Engineer: The target is an acyltransferase from a Prevotellaceae bacterium.

Target sequence: MRKICSIILYKILGWKLHVTIPLHKKSIICVAPHTSNWDFILGILYRKSMGFSSHFLMKKDWFFWPLGILLRHMDGIPINRKSKHHLTDSLSDYVRQCDSIHIAITPEGTRSLSRHWKKGFYFIALKAGIPIQLYALDYRNKTIVCTREIIPSGNLEKDFKDICNYYAPYGKCARFPQKFAIDNEAV

Starting minibinder: KIKIFEKSKKILKLLLDVLKEFQKYVEKKLKKNKKISKSVQKLVKELSKVVKKVEKNPGKKNSKTYKKAILKVIIVIIVVDEIIDKLIK

Co-folded model of the target and the binder:
């Protein structure tokens, strides 16, 4: 499967890597911009080509039968908009119990334009004591980019502003650039 | 607006080669599940027919059909691989 997914991703789809941050045993994989379902497909192909697994957060609406069975088997975690505090603590506790784990999170929370990014990924990383690896999907250059990570300092305002500043230039590189905006507080 | 796909006869050949490799992968993984293996091999054969049809009809009309064929192959490969993992485990 690694060879097949590598040929699809790098030869058939024509993508390449600019990944300078090594994969940690435990990390939050932050992904932005998120404007297309193709972001999810590229993520699957990348993980399968590299031979690693990751959990991913996805809206509960996708977990209908029979798709929900598949998504859960792929380590998908359904999220409800109203239960963020319970999920954040549960995921932090689970991360602390694991030797190795990755959780892919799209802070925008939607493929539509969002000026109010979700911060749960930051608090999961802070409470679990793990880095946040900043992944960008650059459709303009067909490049999967990861050139920075953040170790949460506890200063949410500073760290979150740094994250948004990193992603700002990639907005024009989204599949649908008109659906991307940074958080209002980071502007 | 940013395009995912490039149109090329070379890409269609790579897609057929991927389907052959995937067929071998399925045969190995489902050695003990001959009935399911035959069903998946039928599906892979139908996908190969779709790709070959696109190869026969080059041109502007093929650009949408071309993109759909690549997407269908990718989705089927991913879904079948997850099903195989569930059956073996």
């Amino acid at each position: 499967m690694r060879k097949i997914c590598s040929i699809i991703l790098y030869k058939i789809l024509g993508w390449k890597l600019h990944v300078t941050i090594p994969l940690h045993k435990k990390s939050i994989i932050c992904v932005a911009p998120h404007t297309s379902n193709w972001d999810f497909i590229l993520g699957i192909l990348y993980r399968k080509s590299m031979g690693f697994s990751s959990h991913f957060l996805m809206k509960k609406d996708w977990f209908f039968w029979p798709l929900g069975i598949l998504l859960r088997h792929m380590d998908g975690i359904p999220i409800n908009r109203k239960s963020k505090h319970h999920l954040t603590d549960s995921l932090s506790d689970y991360v602390r119990q694991c030797d190795s784990i990755h959780i892919a999170i799209t802070p925008e929370g939607t493929r539509s334009l969002s000026r109010h990014w979700k911060k749960g990924f930051y608090f999961i990383a802070l409470k679990a004591g793990i880095p946040i690896q900043l992944y960008a999907l650059d459709y303009r250059n067909k490049t999967i980019v990861c050139t920075r990570e953040i170790i949460p300092s506890g200063n949410l305002e500073k760290d979150f502003k740094d994250i948004c500043n990193y992603y700002a230039p990639y907005g024009k590189c989204a599949r649908f650039p008109q659906k991307f905006a940074i958080d209002n507080e980071a502007v | 607006k940013i395009k995912i796909f490039e149109k090329s006869k070379k890409i269609l050949k790579l897609l057929l080669d991927v389907l052959k490799e995937f067929q071998k992968y399925v045969e190995k993984k489902l050695k003990k599940n001959k009935k399911i293996s035959k069903s998946v091999q039928k599906l892979v054969k139908e996908l190969s027919k779709v790709v070959k049809k696109v190869e026969k009809n080059p041109g502007k009309k093929n650009s949408k059909t071309y993109k759909k064929a690549i997407l269908k192959v990718i989705i089927v490969i991913i879904v079948v691989d997850e099903i195989i993992d569930k059956l073996i485990k």

Analyst: Every structure and binding effect described here is computed, not measured.

Engineer: The first trial makes K1S and I4L in the binder. Does it retain less affinity than the starting design?

Analyst: No, it is predicted to retain about the same. Binder Ile4 loses its hold on target Trp38, Tyr139, Arg175 and Lys142, and neighbouring Ile2 loses packing too. This N-terminal loop seems able to loosen at little cost. The starting design stays.

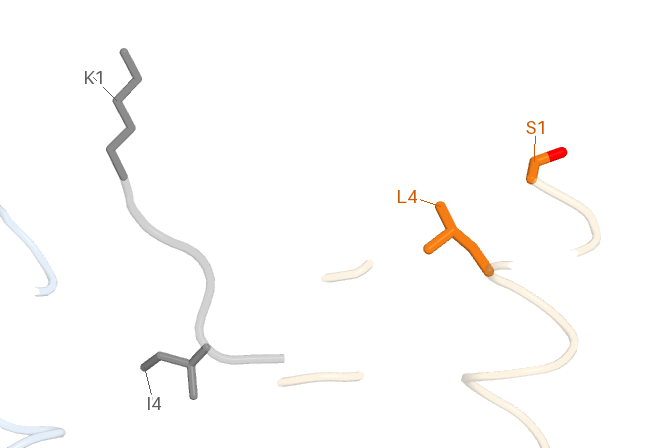
K1S and I4L, with old side chains gray and new ones orange; target residues, blue in these close-ups, are too distant to appear. In every panel, a dashed line is a polar contact in that particular model; some don't hold up in repeat predictions, and the text doesn't count them.

Engineer: What is the expected outcome of K1W, I4Q and E21Y?

Analyst: Binding is likely much impaired. The loop loosens again, while binder Tyr21 keeps glutamate's contact with target Ile4 and adds Ile7. The contacts don't explain so large a drop.

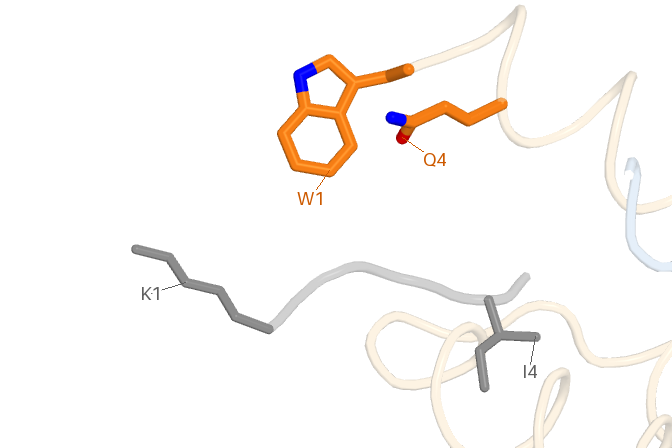
K1W and I4Q, with no target residue near enough to draw.

Engineer: With I2W, E6Q and D81V, would the binder lose grip?

Analyst: Yes, its predicted grip loosens sharply, and no reliable complex emerges. Binder Ile2 originally lies against target Tyr139, Arg140 and Cys173, where tryptophan may be too bulky. Valine also cannot replace Asp81's salt bridge to target Lys48.

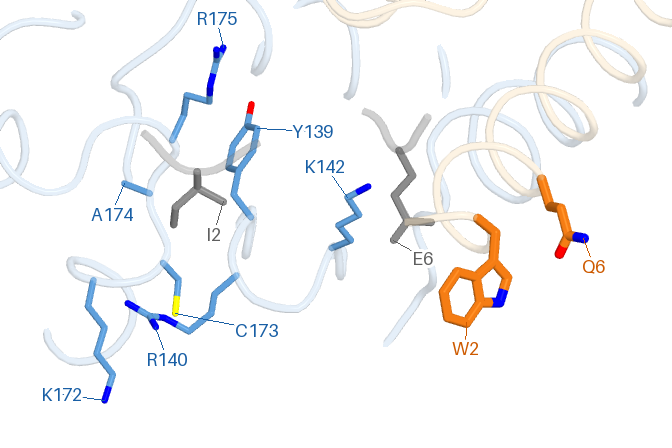
I2W and E6Q overlaid on the earlier pose, near target Tyr139, Arg140, Lys142 and Arg175.

Engineer: Do I2K and K86A cost affinity?

Analyst: No, predicted affinity is about level, so neither is adopted. Binder Lys2 and Ile4 disengage, again suggesting a forgiving loop. Ala86 still reaches target His73, as lysine did.

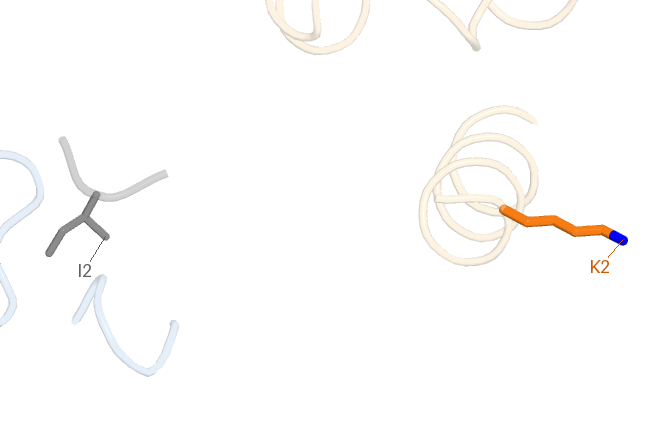
I2K, with no target residue in drawing range.

Engineer: What should we expect from F5Y and I75S?

Analyst: Likely far weaker binding. The binder gives up Phe5's packing on target Leu13 and Trp38, and Ile75's on Ile41. Both mutations add a hydroxyl at a greasy surface, which may make burial costly.

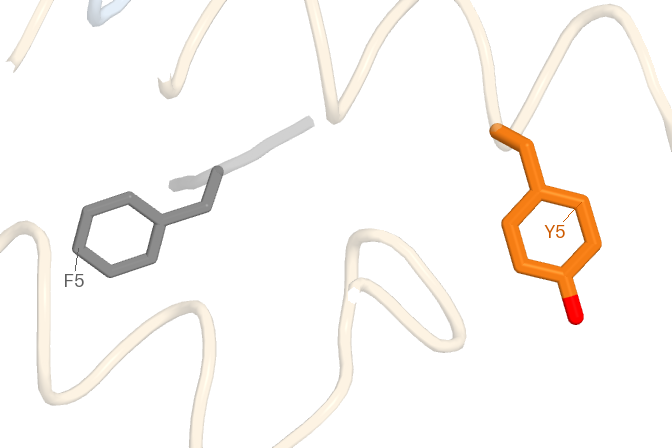
F5Y, with no target residue close enough to show.

Engineer: Would I4Y and I74W loosen the grip?

Analyst: Yes, severely in the prediction, which finds no dependable pose. Binder Ile74, in the third helix, normally nestles among target Ile8, Leu13 and Leu45. Tryptophan may overfill that space, though Tyr4 could contribute.

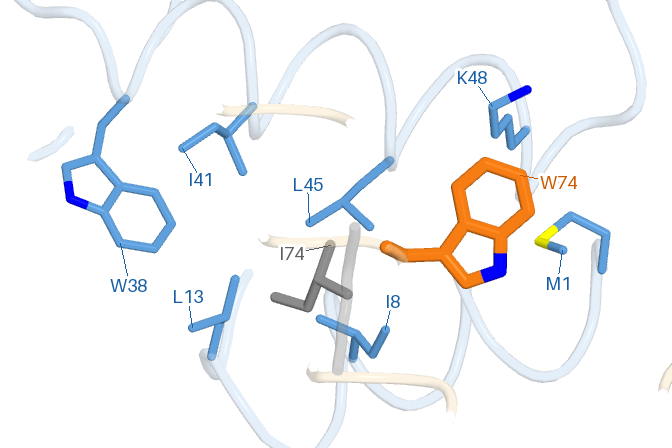
I74W amid target Ile8, Leu13, Trp38, Ile41 and Leu45.

Engineer: Does I2K with I75M retain less affinity?

Analyst: Yes, less is predicted. The loop detaches, while binder Met75 still meets target Ile41. Since I2K was tolerated alongside K86A, flexible methionine may be a poorer fit than branched isoleucine.

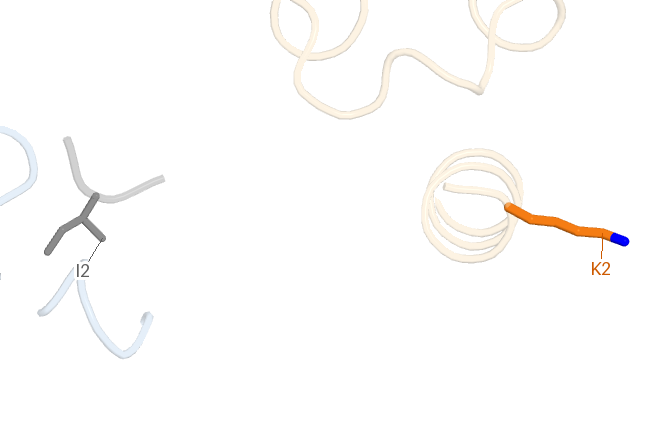
I2K, without any target residue near enough to draw.

Engineer: Give me the expected outcome of S39K, E82A and K86A.

Analyst: Binding is likely improved, making this the best design so far, with all three carried forward. Binder Ala82 keeps target Met74 but forfeits glutamate's salt bridge to Lys48 and hydrogen bond to His73. Ala86 stays on His73, and position 39 has no lasting contact. Binder Ile77 now reaches target Ile4, and Val79 reaches Leu70. Shorter side chains may let the helix settle closer, but no mutation is isolated.

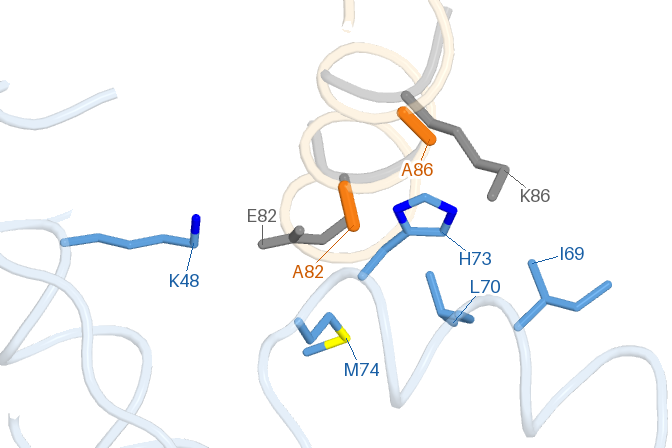
E82A and K86A beside target Lys48, Leu70, His73 and Met74.

Engineer: Would adding K1I, I4L and L14Y weaken its hold?

Analyst: Yes, the modelled hold weakens. Binder positions 1 and 4 leave the target, while Tyr14 adds target Ile7 to leucine's Lys11 and Ile12. A broader footprint need not mean a better fit.

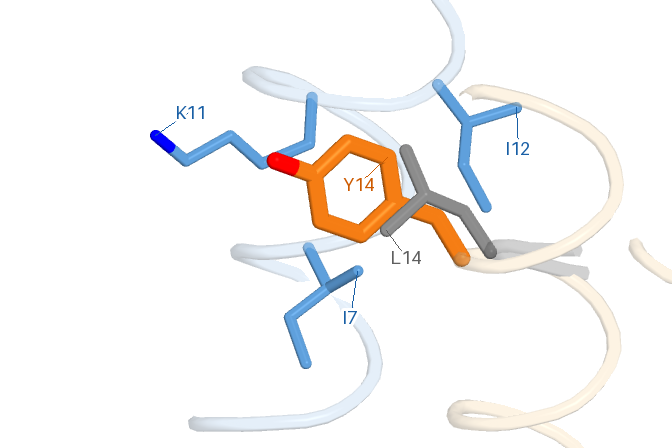
L14Y against target Ile7, Lys11 and Ile12.

Engineer: Is affinity lower with F5L, Y25F and V79F?

Analyst: Yes, it is predicted to fall. Binder Leu5 misses target Leu13 and Trp38, which phenylalanine covered. Phe25 keeps target Met1 and Phe79 adds Met74, but binder Ile75 and Ile77 lose their partners, perhaps because the helix shifts.

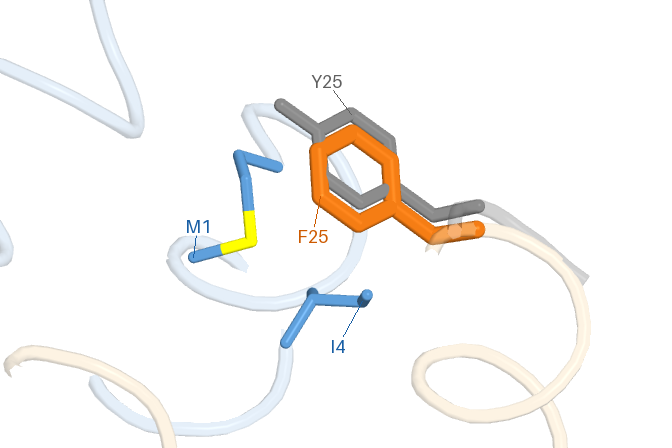
Y25F beside target Met1 and Ile4.

Engineer: What is the forecast for I4M and F22M?

Analyst: Binding is likely greatly impaired. Binder Met4 disengages, and Ile75 and Val79 lose their packing. Met22 still touches target Met1 and Ile4, but may brace the helices less well than a rigid ring.

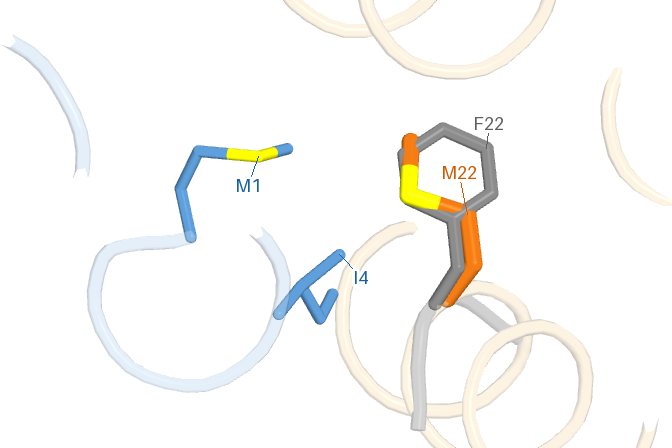
F22M next to target Met1 and Ile4.

Engineer: Would L15I and I74V cost grip?

Analyst: Yes, the predicted loss is large. Binder Ile15 keeps target Ile12, while the shorter Val74 retains Ile8 but loses Leu13 and Leu45. Poorer filling could matter, as could isoleucine's lower helix preference at 15.

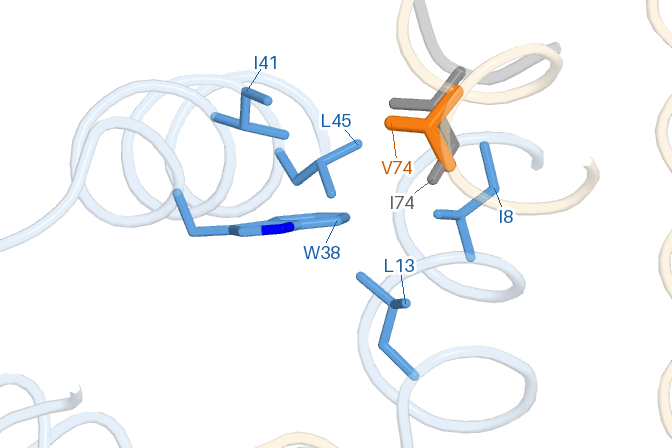
I74V among target Ile8, Leu13, Trp38, Ile41 and Leu45.

Engineer: Do E6R and L71T leave less affinity than the best design so far?

Analyst: No, predicted affinity rises, and both are carried forward. Binder Glu6 only grazed target Lys142, whereas Arg6 hydrogen-bonds to the backbone of target Lys11 and lies against Leu13 and Gly14. Thr71 keeps leucine's contact with target Trp38. Arginine's reach and hydrogen-bond donors plausibly anchor the loop, though either mutation could drive the gain.

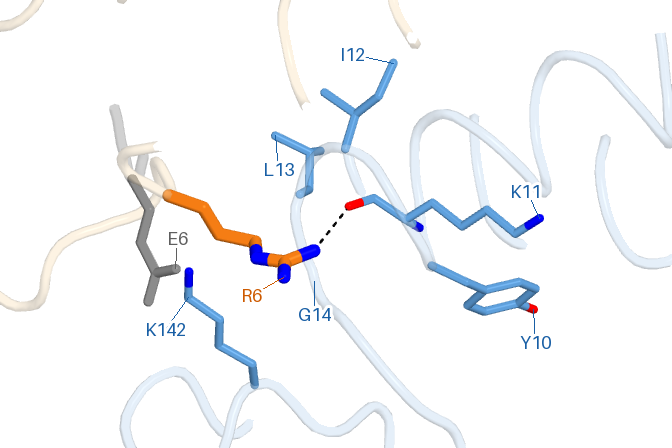
E6R near target Lys11, Leu13, Gly14 and Lys142.

Engineer: How are E21Y and I77L expected to fare?

Analyst: Likely far worse. Binder Tyr21 spreads over target Lys3, Ile4 and Ile7, but Leu77 abandons target Met1 and Ile4 and only brushes Ile8. Both trials containing E21Y drop steeply, so its ring may disturb this patch.

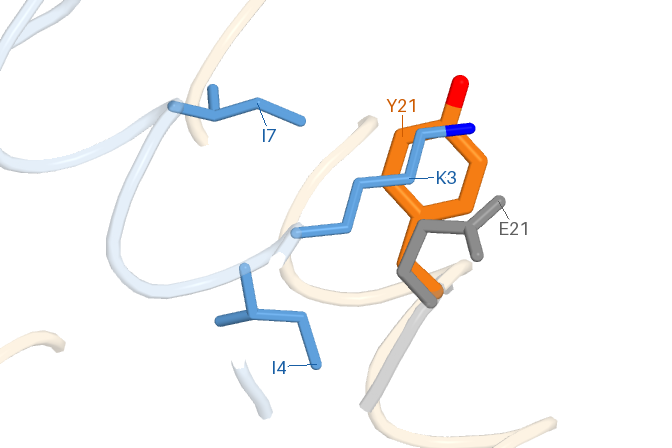
E21Y alongside target Lys3, Ile4 and Ile7.

Engineer: If I11M, I74T and D81P were made, would the grip slip?

Analyst: Yes, drastically in the model, with no trustworthy pose. Binder position 11 previously rested on target Ile12. Threonine brings polarity into position 74's hydrophobic seat, while proline removes the salt bridge to target Lys48 and probably distorts the helix.

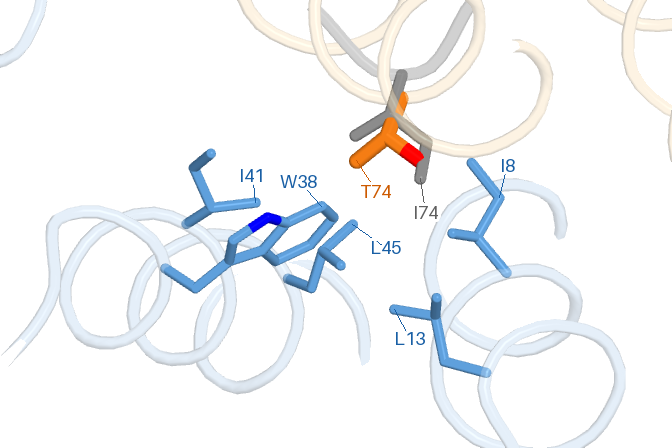
I74T surrounded by target Ile8, Leu13, Trp38, Ile41 and Leu45.

Engineer: Do R6W, V18Y and E21T reduce affinity?

Analyst: Yes, far less is predicted, and the placement is uncertain. Tryptophan may not reproduce binder Arg6's hydrogen bond, and tyrosine may crowd target Ile7 and Ile8, where Val18 fits. Thr21 also alters the contact with target Ile4.

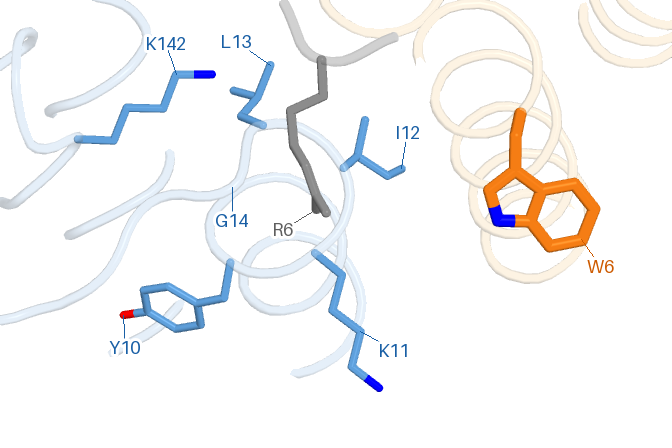
R6W overlaid on the earlier pose, near target Lys11, Leu13 and Gly14.

Engineer: What is the likely result of K1E, I4L and I74V?

Analyst: Predicted binding is comparable, so the best design so far stands. Binder Glu1 forms a salt bridge with target Arg175, and Leu4 stays engaged, now reaching Trp15. Val74 loses target Leu13 but keeps Ile8, Trp38 and Leu45. Valine can apparently serve here, so it may not explain the earlier drop with L15I.

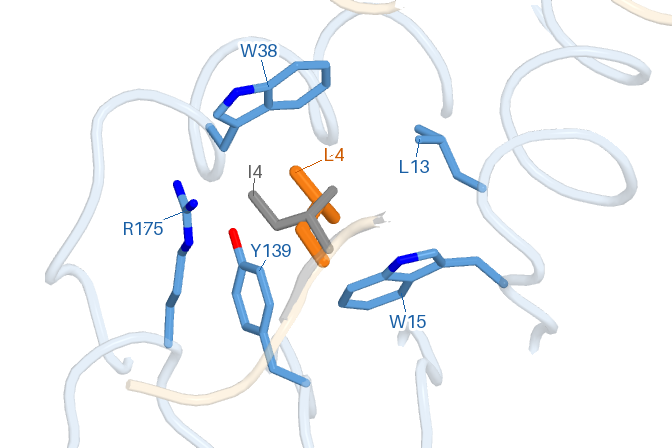
I4L beside target Trp15, Trp38, Tyr139 and Arg175.

Engineer: Would K3V, R6M and L14F loosen the hold?

Analyst: Yes, the computed hold loosens. Binder Met6 loses arginine's hydrogen bond and packing, Val3 makes no stable contact, and Ile2 slips. Phe14 adds target Ile7, as tyrosine did, again without a net gain.

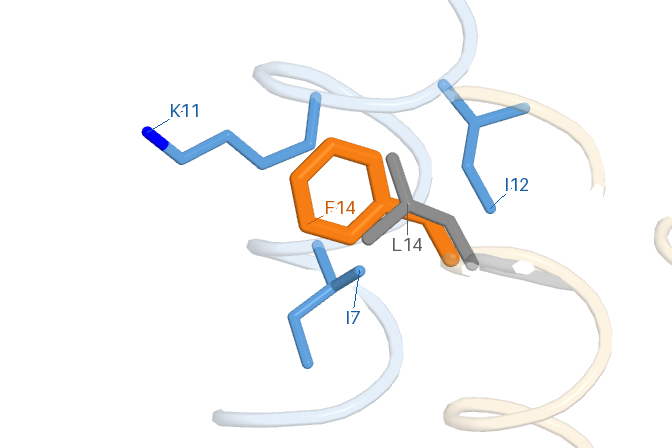
L14F against target Ile7, Lys11 and Ile12.

Engineer: Which design is best overall, and what does this target want?

Analyst: The best carries E6R, S39K, L71T, E82A and K86A, with a confidently modelled interface and better predicted binding than the start.

Final sequence: KIKIFRKSKKILKLLLDVLKEFQKYVEKKLKKNKKISKKVQKLVKELSKVVKKVEKNPGKKNSKTYKKAITKVIIVIIVVDAIIDALIK

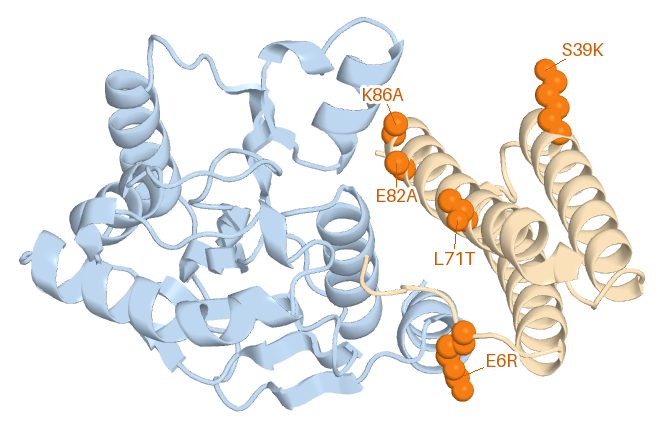
The final complex, with the target pale blue, the binder pale orange and side chains changed from the start as orange spheres.

Analyst: The predictions favor two helices presenting closely fitted, mostly hydrophobic side chains. In the binder's first helix, Ile11, Leu14, Leu15, Val18, Phe22 and Tyr25 cover the target's N-terminal stretch from Met1 to Ile12. In the third, position 74 suits a branched aliphatic residue among target Ile8, Leu13, Trp38 and Leu45, supported by binder isoleucines at 75, 77 and 78. Asp81 pairs with target Lys48, while alanines suffice at 82 and 86, and threonine at 71.

In the binder's loop, they favor Phe5 against target Trp38 and Arg6 reaching the target backbone, while positions 1, 2 and 4 sometimes detach at little cost. They disfavor variants with aromatic rings at 14, 18, 21 or 74, polar residues at 74 or 75, or replacements for Asp81. Because mutations always come in groups, these preferences remain inferences.